Reshaping an antibody against a HicB-like antitoxin

The surface this antibody Fv covers is mostly one side of a helix, with hydrophobic side chains in the middle and charged loops along the edges. It belongs to a HicB-like antitoxin domain-containing protein from Pseudomonadota.

Target sequence: MFEYPVDLIPAKDGGFVVTFPDVPEAITQGGDKDEALQYASEALETALGFYIGDRRQLPLPSLAAGRPTVTPDAIVIAKMISNWLSLKK

Starting design: VH: EVQLVQSGAEVKKPGSSVKVSCKASGGSFNIPNISWVRQAPGQGLEWMGVIISILGKENYAQKFQGRVTITADESTSTAYMELSSLRSEDTAVYYCARLFPPYPERHSWGQGTLVTVSS VL: NFMLTQPHSVSESPGKTVTISCTRSSGSIGGFLIQWYQQRPGSAPTTVIYEIPGHPSGVPDRFSGSIDSSSNSASLTISGLKTEDEADYYCQSFDFRTLAYVFGGGTKLTVL

Computed backbone of the complex, before any changes:
Amino acid sequence: MFEYPVDLIPAKDGGFVVTFPDVPEAITQGGDKDEALQYASEALETALGFYIGDRRQLPLPSLAAGRPTVTPDAIVIAKMISNWLSLKK
Amino acid sequence: EVQLVQSGAEVKKPGSSVKVSCKASGGSFNIPNISWVRQAPGQGLEWMGVIISILGKENYAQKFQGRVTITADESTSTAYMELSSLRSEDTAVYYCARLFPPYPERHSWGQGTLVTVSS
Amino acid sequence: NFMLTQPHSVSESPGKTVTISCTRSSGSIGGFLIQWYQQRPGSAPTTVIYEIPGHPSGVPDRFSGSIDSSSNSASLTISGLKTEDEADYYCQSFDFRTLAYVFGGGTKLTVL
Repeated sequence: MFEYPVDLIPAKDGGFVVTFPDVPEAITQGGDKDEALQYASEALETALGFYIGDRRQLPLPSLAAGRPTVTPDAIVIAKMISNWLSLKK
Repeated sequence: EVQLVQSGAEVKKPGSSVKVSCKASGGSFNIPNISWVRQAPGQGLEWMGVIISILGKENYAQKFQGRVTITADESTSTAYMELSSLRSEDTAVYYCARLFPPYPERHSWGQGTLVTVSS
Repeated sequence: NFMLTQPHSVSESPGKTVTISCTRSSGSIGGFLIQWYQQRPGSAPTTVIYEIPGHPSGVPDRFSGSIDSSSNSASLTISGLKTEDEADYYCQSFDFRTLAYVFGGGTKLTVL
């Protein structure tokens, strides 16, 4: 439902930069793929928090299309749904 | 669109504290997300901290850790920055800002609050 | 724990192009959001542009940004320089994971 696709990009120093096609500002990096994906979840939640706090329309995930995905924590998802309902118009 | 209006200039003695307010208007906010940035005379911009109240997340620059507290009051749409144990080098203009990247047209800066620390 | 280094000043003639660099001391510059702020004398800063690796900068018409991984730097390029572009320019890096903000030292642009 809230599964955001990611792009994993090899970094100069080793490790990976993670970007989100649907939330381009949520850039992060990790020392390997697993760490990069873990840090990507934290970055995504922070970026979505700015939308929620500002009462802005949330960016919605596009189809994964075979890419790995990252899902926000359940508490953040609940706040996203509440924000979406409050913005109805 | 959204305007940030800060409290007026203050003159403080070394060792005291200052609390600057930042009221948001022209938008609809449950919980304001506000960053604080200062600028000493003739110097560059220096980030102090940010709070994302809805997520219970905040961070302060290491230089200010232990001396700065950033809070927000949803009912009044007002953010606060309190800096304690003031010294003369804390003399600066203090800005609040909505710096939600990446959309510059949605950023807002307060007018700045001059805090002068002198004996 | 890192720094963003900018030249102290740059200058160029009206109608020409100038580039302001912003070099990150540690960590990959491409792994963080980069923003640029303009501050005219006596005014609060304003946000001018953002740079995201692999995406176009959010741009005013004459302002553009770029990232160079080999030098670990970001650049703000201003073409068709106008006298009103004379200001201080700051780069800023933000990490959405840690909420870490860092400003560069600022660059004074003079339009001669």

Structures and outcomes alike are computed, not measured, with each effect drawn from a comparison of predicted interfaces. Numbering runs sequentially along each chain, and antibody residues are marked heavy or light. Each mutant is made from, and compared with, the best design so far, called the parent.

At the start, both chains surround target Phe50. The heavy chain also reaches target Asp54, Arg55 and Arg56, while the light chain covers target Glu25, Glu42 and Thr46.

What does heavy P102L do in CDR-H3?

Result: Predicted affinity is far lower. The proline only grazes target Glu25, and with leucine the antibody cannot be placed reliably. The loop may lack room for a larger side chain.

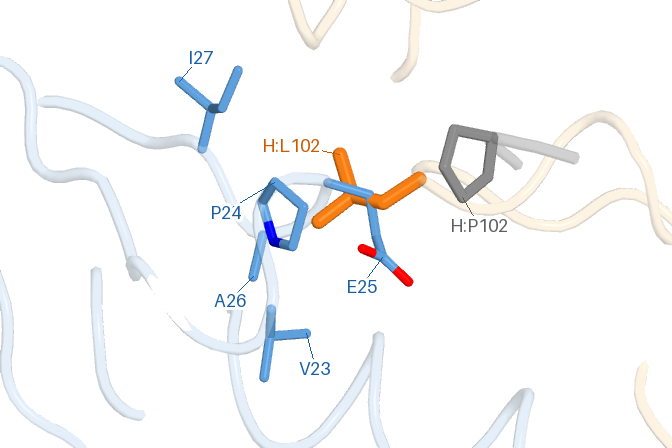
Heavy P102L, overlaid on the parent's pose near target Pro24, Glu25 and Ile27, with the old side chain gray, the new one orange and target residues blue. In every panel, a dashed line is a polar contact in that particular model; the description keeps to bonds found in a majority of the models.

How does light S28N, in CDR-L1, compare with the parent?

Result: It is predicted to bind better and becomes the parent. Serine hardly reaches target Gln29, on a strand, whereas asparagine makes a backbone hydrogen bond with it, which may secure this edge. Light Phe96 also gains target Ala26, while light Ile52 leaves target Pro24.

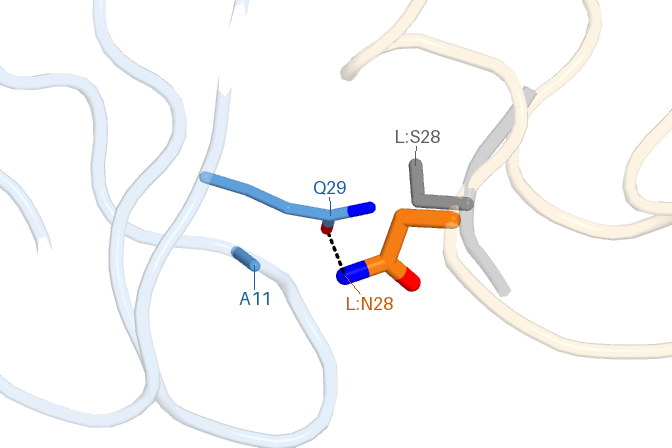
Light S28N beside target Ala11 and Gln29.

What happens when light F96A removes a ring from CDR-L3?

Result: Predicted affinity is about the same, so the parent stays. Alanine gives up packing against target Glu25, Ala26, Thr46, Ala47 and Phe50, but keeps the contact with Ala43 and the backbone hydrogen bond to Thr46. The backbone may matter more here than the ring.

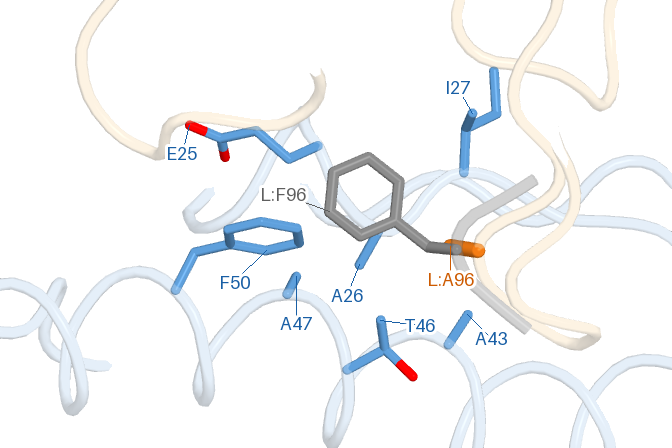
Light F96A among target Glu25, Ala43, Thr46 and Phe50.

What follows from light G27T in CDR-L1?

Result: The mutant underperforms badly in silico. The glycine has no lasting contact with the target, yet threonine leaves the complex without a dependable arrangement. Glycine may permit a loop shape that a branched residue resists.

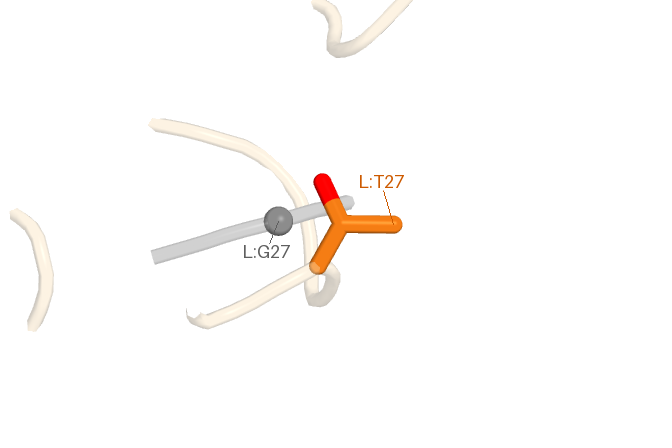
Light G27T on the parent's pose, with no target residue near enough to draw.

Does adding a negative charge to CDR-H1 with heavy S28E matter?

Result: The modelled interaction is essentially unchanged, and serine stays. Its hydrogen bond to target Arg55 gives way to packing and a salt bridge from glutamate. The cost of drawing water away from the charges may offset their attraction.

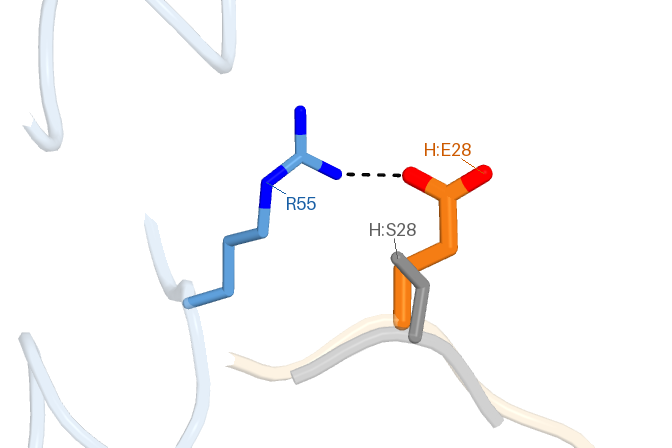
Heavy S28E next to target Arg55.

What does light R97M change in CDR-L3?

Result: The modelled interaction gets weaker. Methionine still lies against target Tyr39 and Glu42, but lacks the positive charge that probably suits that glutamate. Hydrogen bonds from heavy Ser28 and Asn30 also disappear, so the cause may not be purely local.

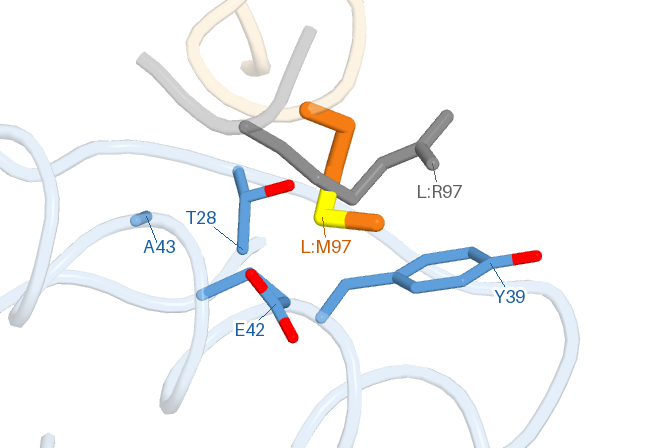
Light R97M with target Tyr39, Glu42 and Ala43.

How does heavy N33L fare in CDR-H1?

Result: It is predicted to bind far worse. Asparagine rests against target Phe50, while the leucine mutant has no trustworthy placement. Despite the aromatic neighbour, this site seems poorly suited to a branched hydrophobic side chain.

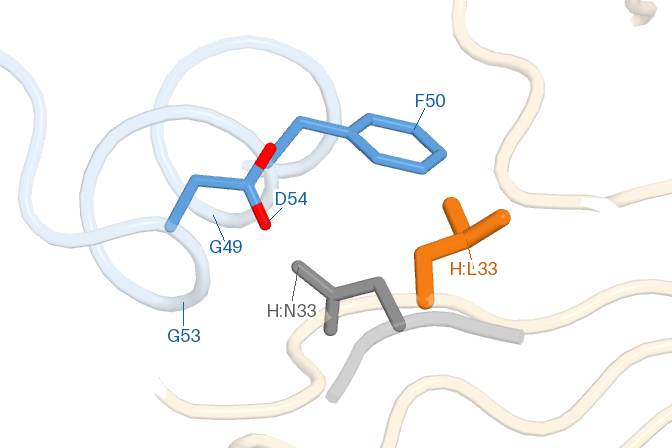
Heavy N33L, overlaid on the parent's pose by target Phe50, Gly53 and Asp54.

What is the effect of heavy R98L at the base of CDR-H3?

Result: Predicted affinity is lower. Arginine forms a salt bridge with target Asp54, and leucine makes no persistent contact. Heavy Asn33 and Tyr103 take up hydrogen bonds to that aspartate, but apparently cannot make up for the missing charge pair and the hydrogen bonds lost from heavy Asn30.

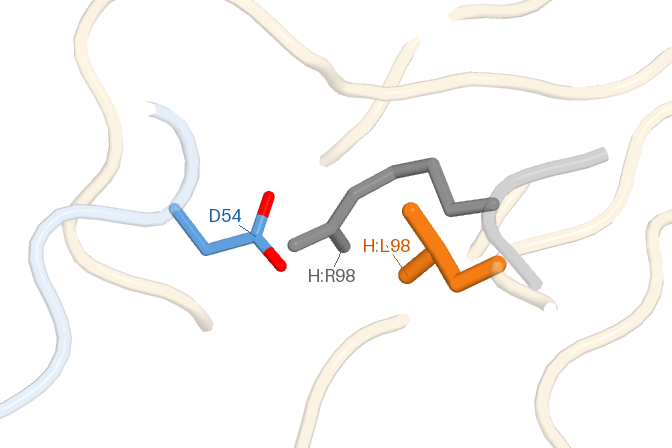
Heavy R98L and target Asp54.

What if heavy I54Y in CDR-H2 is combined with light P53F in CDR-L2?

Result: The pair performs much like the parent in silico and is not kept. Tyrosine retains target Ile52 and adds packing and a backbone hydrogen bond with target Lys79. Phenylalanine loses the proline's contact with target Ile27. A gain and a loss may cancel, but neither mutation is tested alone.

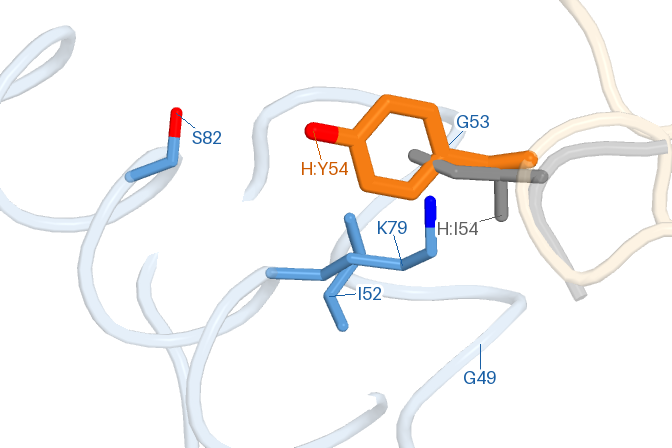
Heavy I54Y near target Gly49, Ile52 and Lys79.

How does CDR-H3 respond to heavy P101R?

Result: The mutant is predicted to bind worse. Proline just brushes target Glu25, whereas arginine brings a positive charge close to target Arg56. Heavy Asn30 and Ile31 also lose backbone hydrogen bonds with target Gly53. Repulsion and an altered loop shape could both contribute.

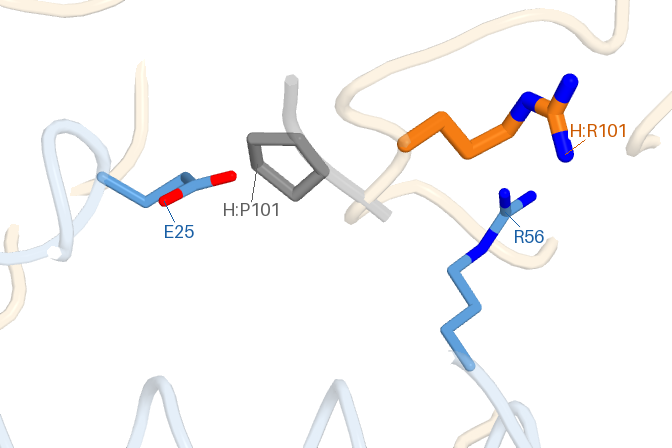
Heavy P101R with target Glu25 and Arg56.

Back in CDR-H1, what does heavy N33S do?

Result: Predicted affinity holds about level, and asparagine stays. Serine touches target Phe50 just as asparagine does. Together with the leucine mutant, this suggests that the position prefers a compact polar side chain.

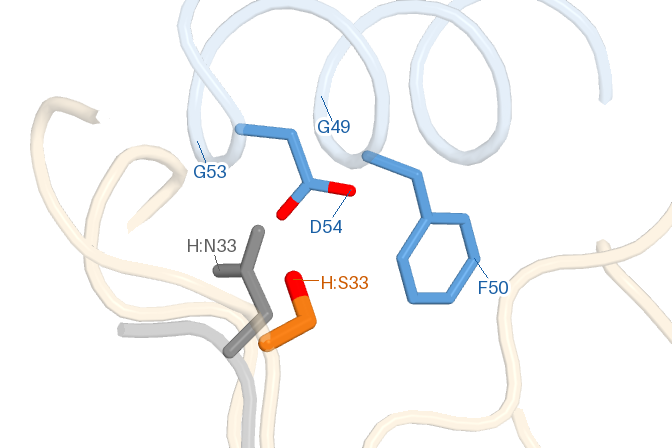
Heavy N33S beside target Gly49, Phe50 and Gly53.

What happens with heavy P102G in CDR-H3?

Result: The modelled interaction gets much stronger, and this mutant becomes the parent. Proline at this stage packs against target Glu25, which glycine only skims, so the local contact does not explain the gain. A smaller, more flexible residue may let the loop settle, which also fits the poor showing of leucine. Elsewhere, heavy Phe100 gains target Asp54 and heavy Ile54 gains target Gly49, though some other contacts go.

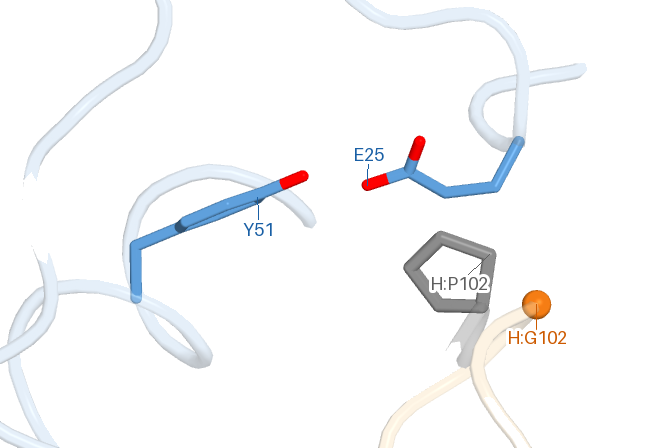
Heavy P102G near target Glu25 and Tyr51.

What comes of pairing heavy N30W in CDR-H1 with light F96R in CDR-L3?

Result: Predicted affinity is much lower. Tryptophan stays against target Arg55 but loses the asparagine's hydrogen bonds with target Ile52, Gly53 and Asn83. Arginine keeps only target Glu25, giving up the helix contacts and the backbone hydrogen bond to target Thr46, which alanine preserves. Either mutation, or both, could be responsible.

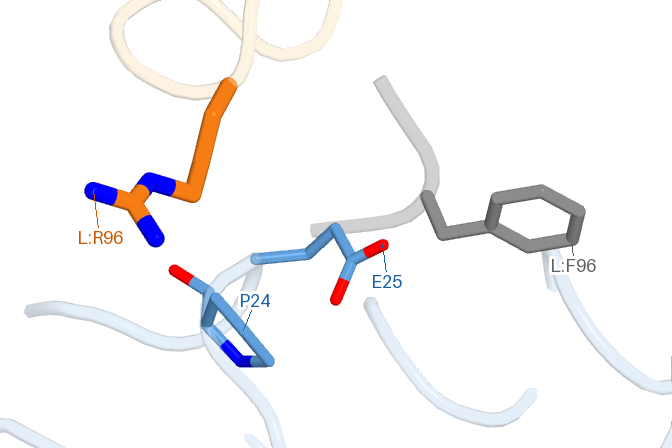
Light F96R by target Pro24 and Glu25, with the parent overlaid on the mutant's pose.

What does heavy P101L do next to the new glycine?

Result: It underperforms the parent in silico by a wide margin. The proline now sits against target Phe50, and with leucine no convincing complex emerges. Since arginine also does poorly, the proline's compact, rigid ring may be what counts.

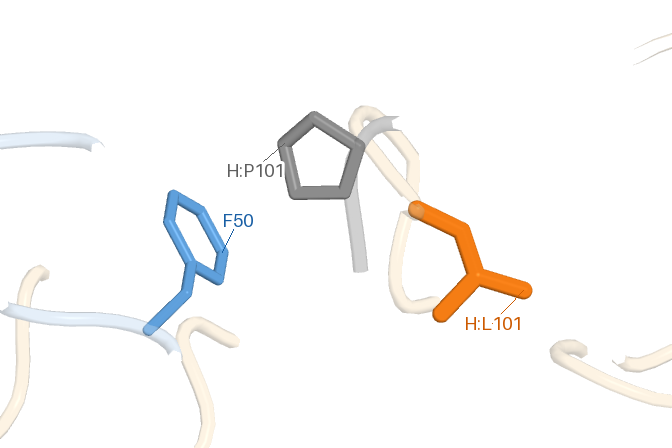
Heavy P101L, overlaid on the parent's pose beside target Phe50.

How do heavy I52L in CDR-H2 and heavy F100S in CDR-H3 act together?

Result: Predicted affinity is higher, and both mutations pass into the parent. Leucine covers target Gly49 and Phe50 as isoleucine does. Serine trades the ring's packing against target Phe50, Tyr51, Asp54 and Arg56 for a hydrogen bond to Asp54. Heavy Tyr103 gains target Asp54 and Arg56, and light Leu99 gains target Phe50, while heavy Asn30 loses hydrogen bonds. A small hydroxyl side chain plausibly suits the charged loop, but the credit cannot be assigned to either mutation.

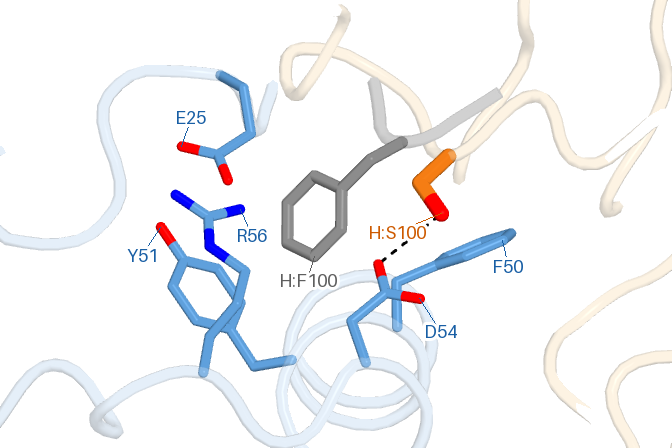
Heavy F100S among target Phe50, Tyr51, Asp54 and Arg56.

Does shortening a CDR-H2 side chain with heavy I54V matter?

Result: The mutant is predicted to bind about as well, and isoleucine stays. Valine keeps the packing against target Gly49, Ile52 and Gly53 and the backbone hydrogen bond to target Lys79. The extra carbon appears dispensable.

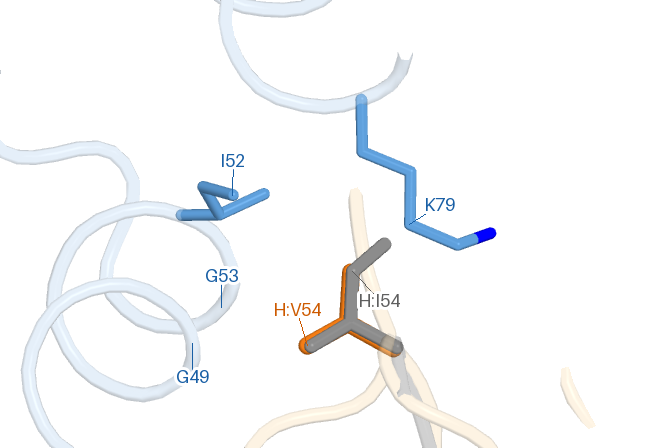
Heavy I54V with target Gly49, Ile52, Gly53 and Lys79.

What is the effect of heavy R106G in CDR-H3?

Result: The modelled interaction hardly changes, so the parent stands. Neither residue holds a stable contact with the target, which probably explains the indifference.

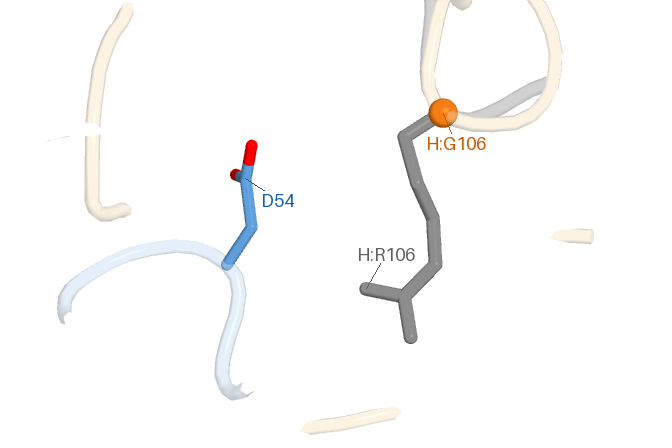
Heavy R106G and target Asp54.

How does heavy P101L fare with serine now at heavy position 100?

Result: Predicted affinity is again far lower. Leucine keeps target Phe50 and adds target Glu25, but heavy Leu52 and Ile54 come off target Gly49, and light Phe96 loses its backbone hydrogen bond to target Thr46. The larger residue seems to gain locally while unsettling the wider interface.

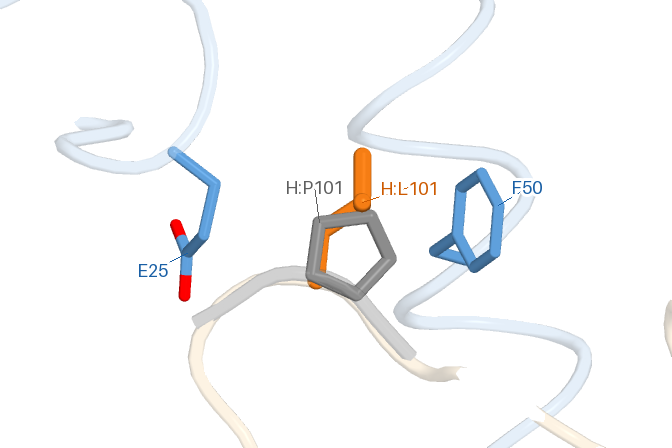
Heavy P101L near target Glu25 and Phe50.

The best design overall carries light S28N with heavy I52L, F100S and P102G. It is predicted to bind far better than the starting design, and its interface is modelled with confidence.

Final design: VH: EVQLVQSGAEVKKPGSSVKVSCKASGGSFNIPNISWVRQAPGQGLEWMGVILSILGKENYAQKFQGRVTITADESTSTAYMELSSLRSEDTAVYYCARLSPGYPERHSWGQGTLVTVSS VL: NFMLTQPHSVSESPGKTVTISCTRSSGNIGGFLIQWYQQRPGSAPTTVIYEIPGHPSGVPDRFSGSIDSSSNSASLTISGLKTEDEADYYCQSFDFRTLAYVFGGGTKLTVL

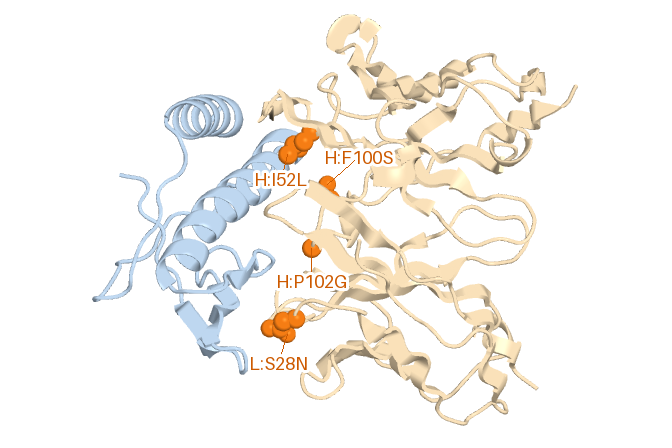
The whole final complex, with the target pale blue, the antibody pale orange and the side chains that differ from the start as orange spheres.

What does this target want from a binder? The predictions favor hydrophobic cover over target Gly49 and Phe50, supplied here by heavy Leu52, Ile54, Leu55 and Pro101 and light Phe94 and Leu99. Valine serves equally at heavy 54. Around that patch they favor polar partners: asparagine or serine at heavy 33, heavy Arg98 for target Asp54, light Arg97 near target Glu42, and light Asn28 for target Gln29. Serine at heavy 100 is favored in combination with leucine at heavy 52. At light 96, the backbone hydrogen bond to target Thr46 seems to matter more than the ring.

Loop shape appears as important as contact, with the predictions favoring proline at heavy 101 and glycine at heavy 102 and light 27. They disfavor leucine at heavy 33, 101 or 102, arginine at heavy 101, hydrophobic replacements for heavy Arg98 or light Arg97, and the pairing of heavy N30W with light F96R.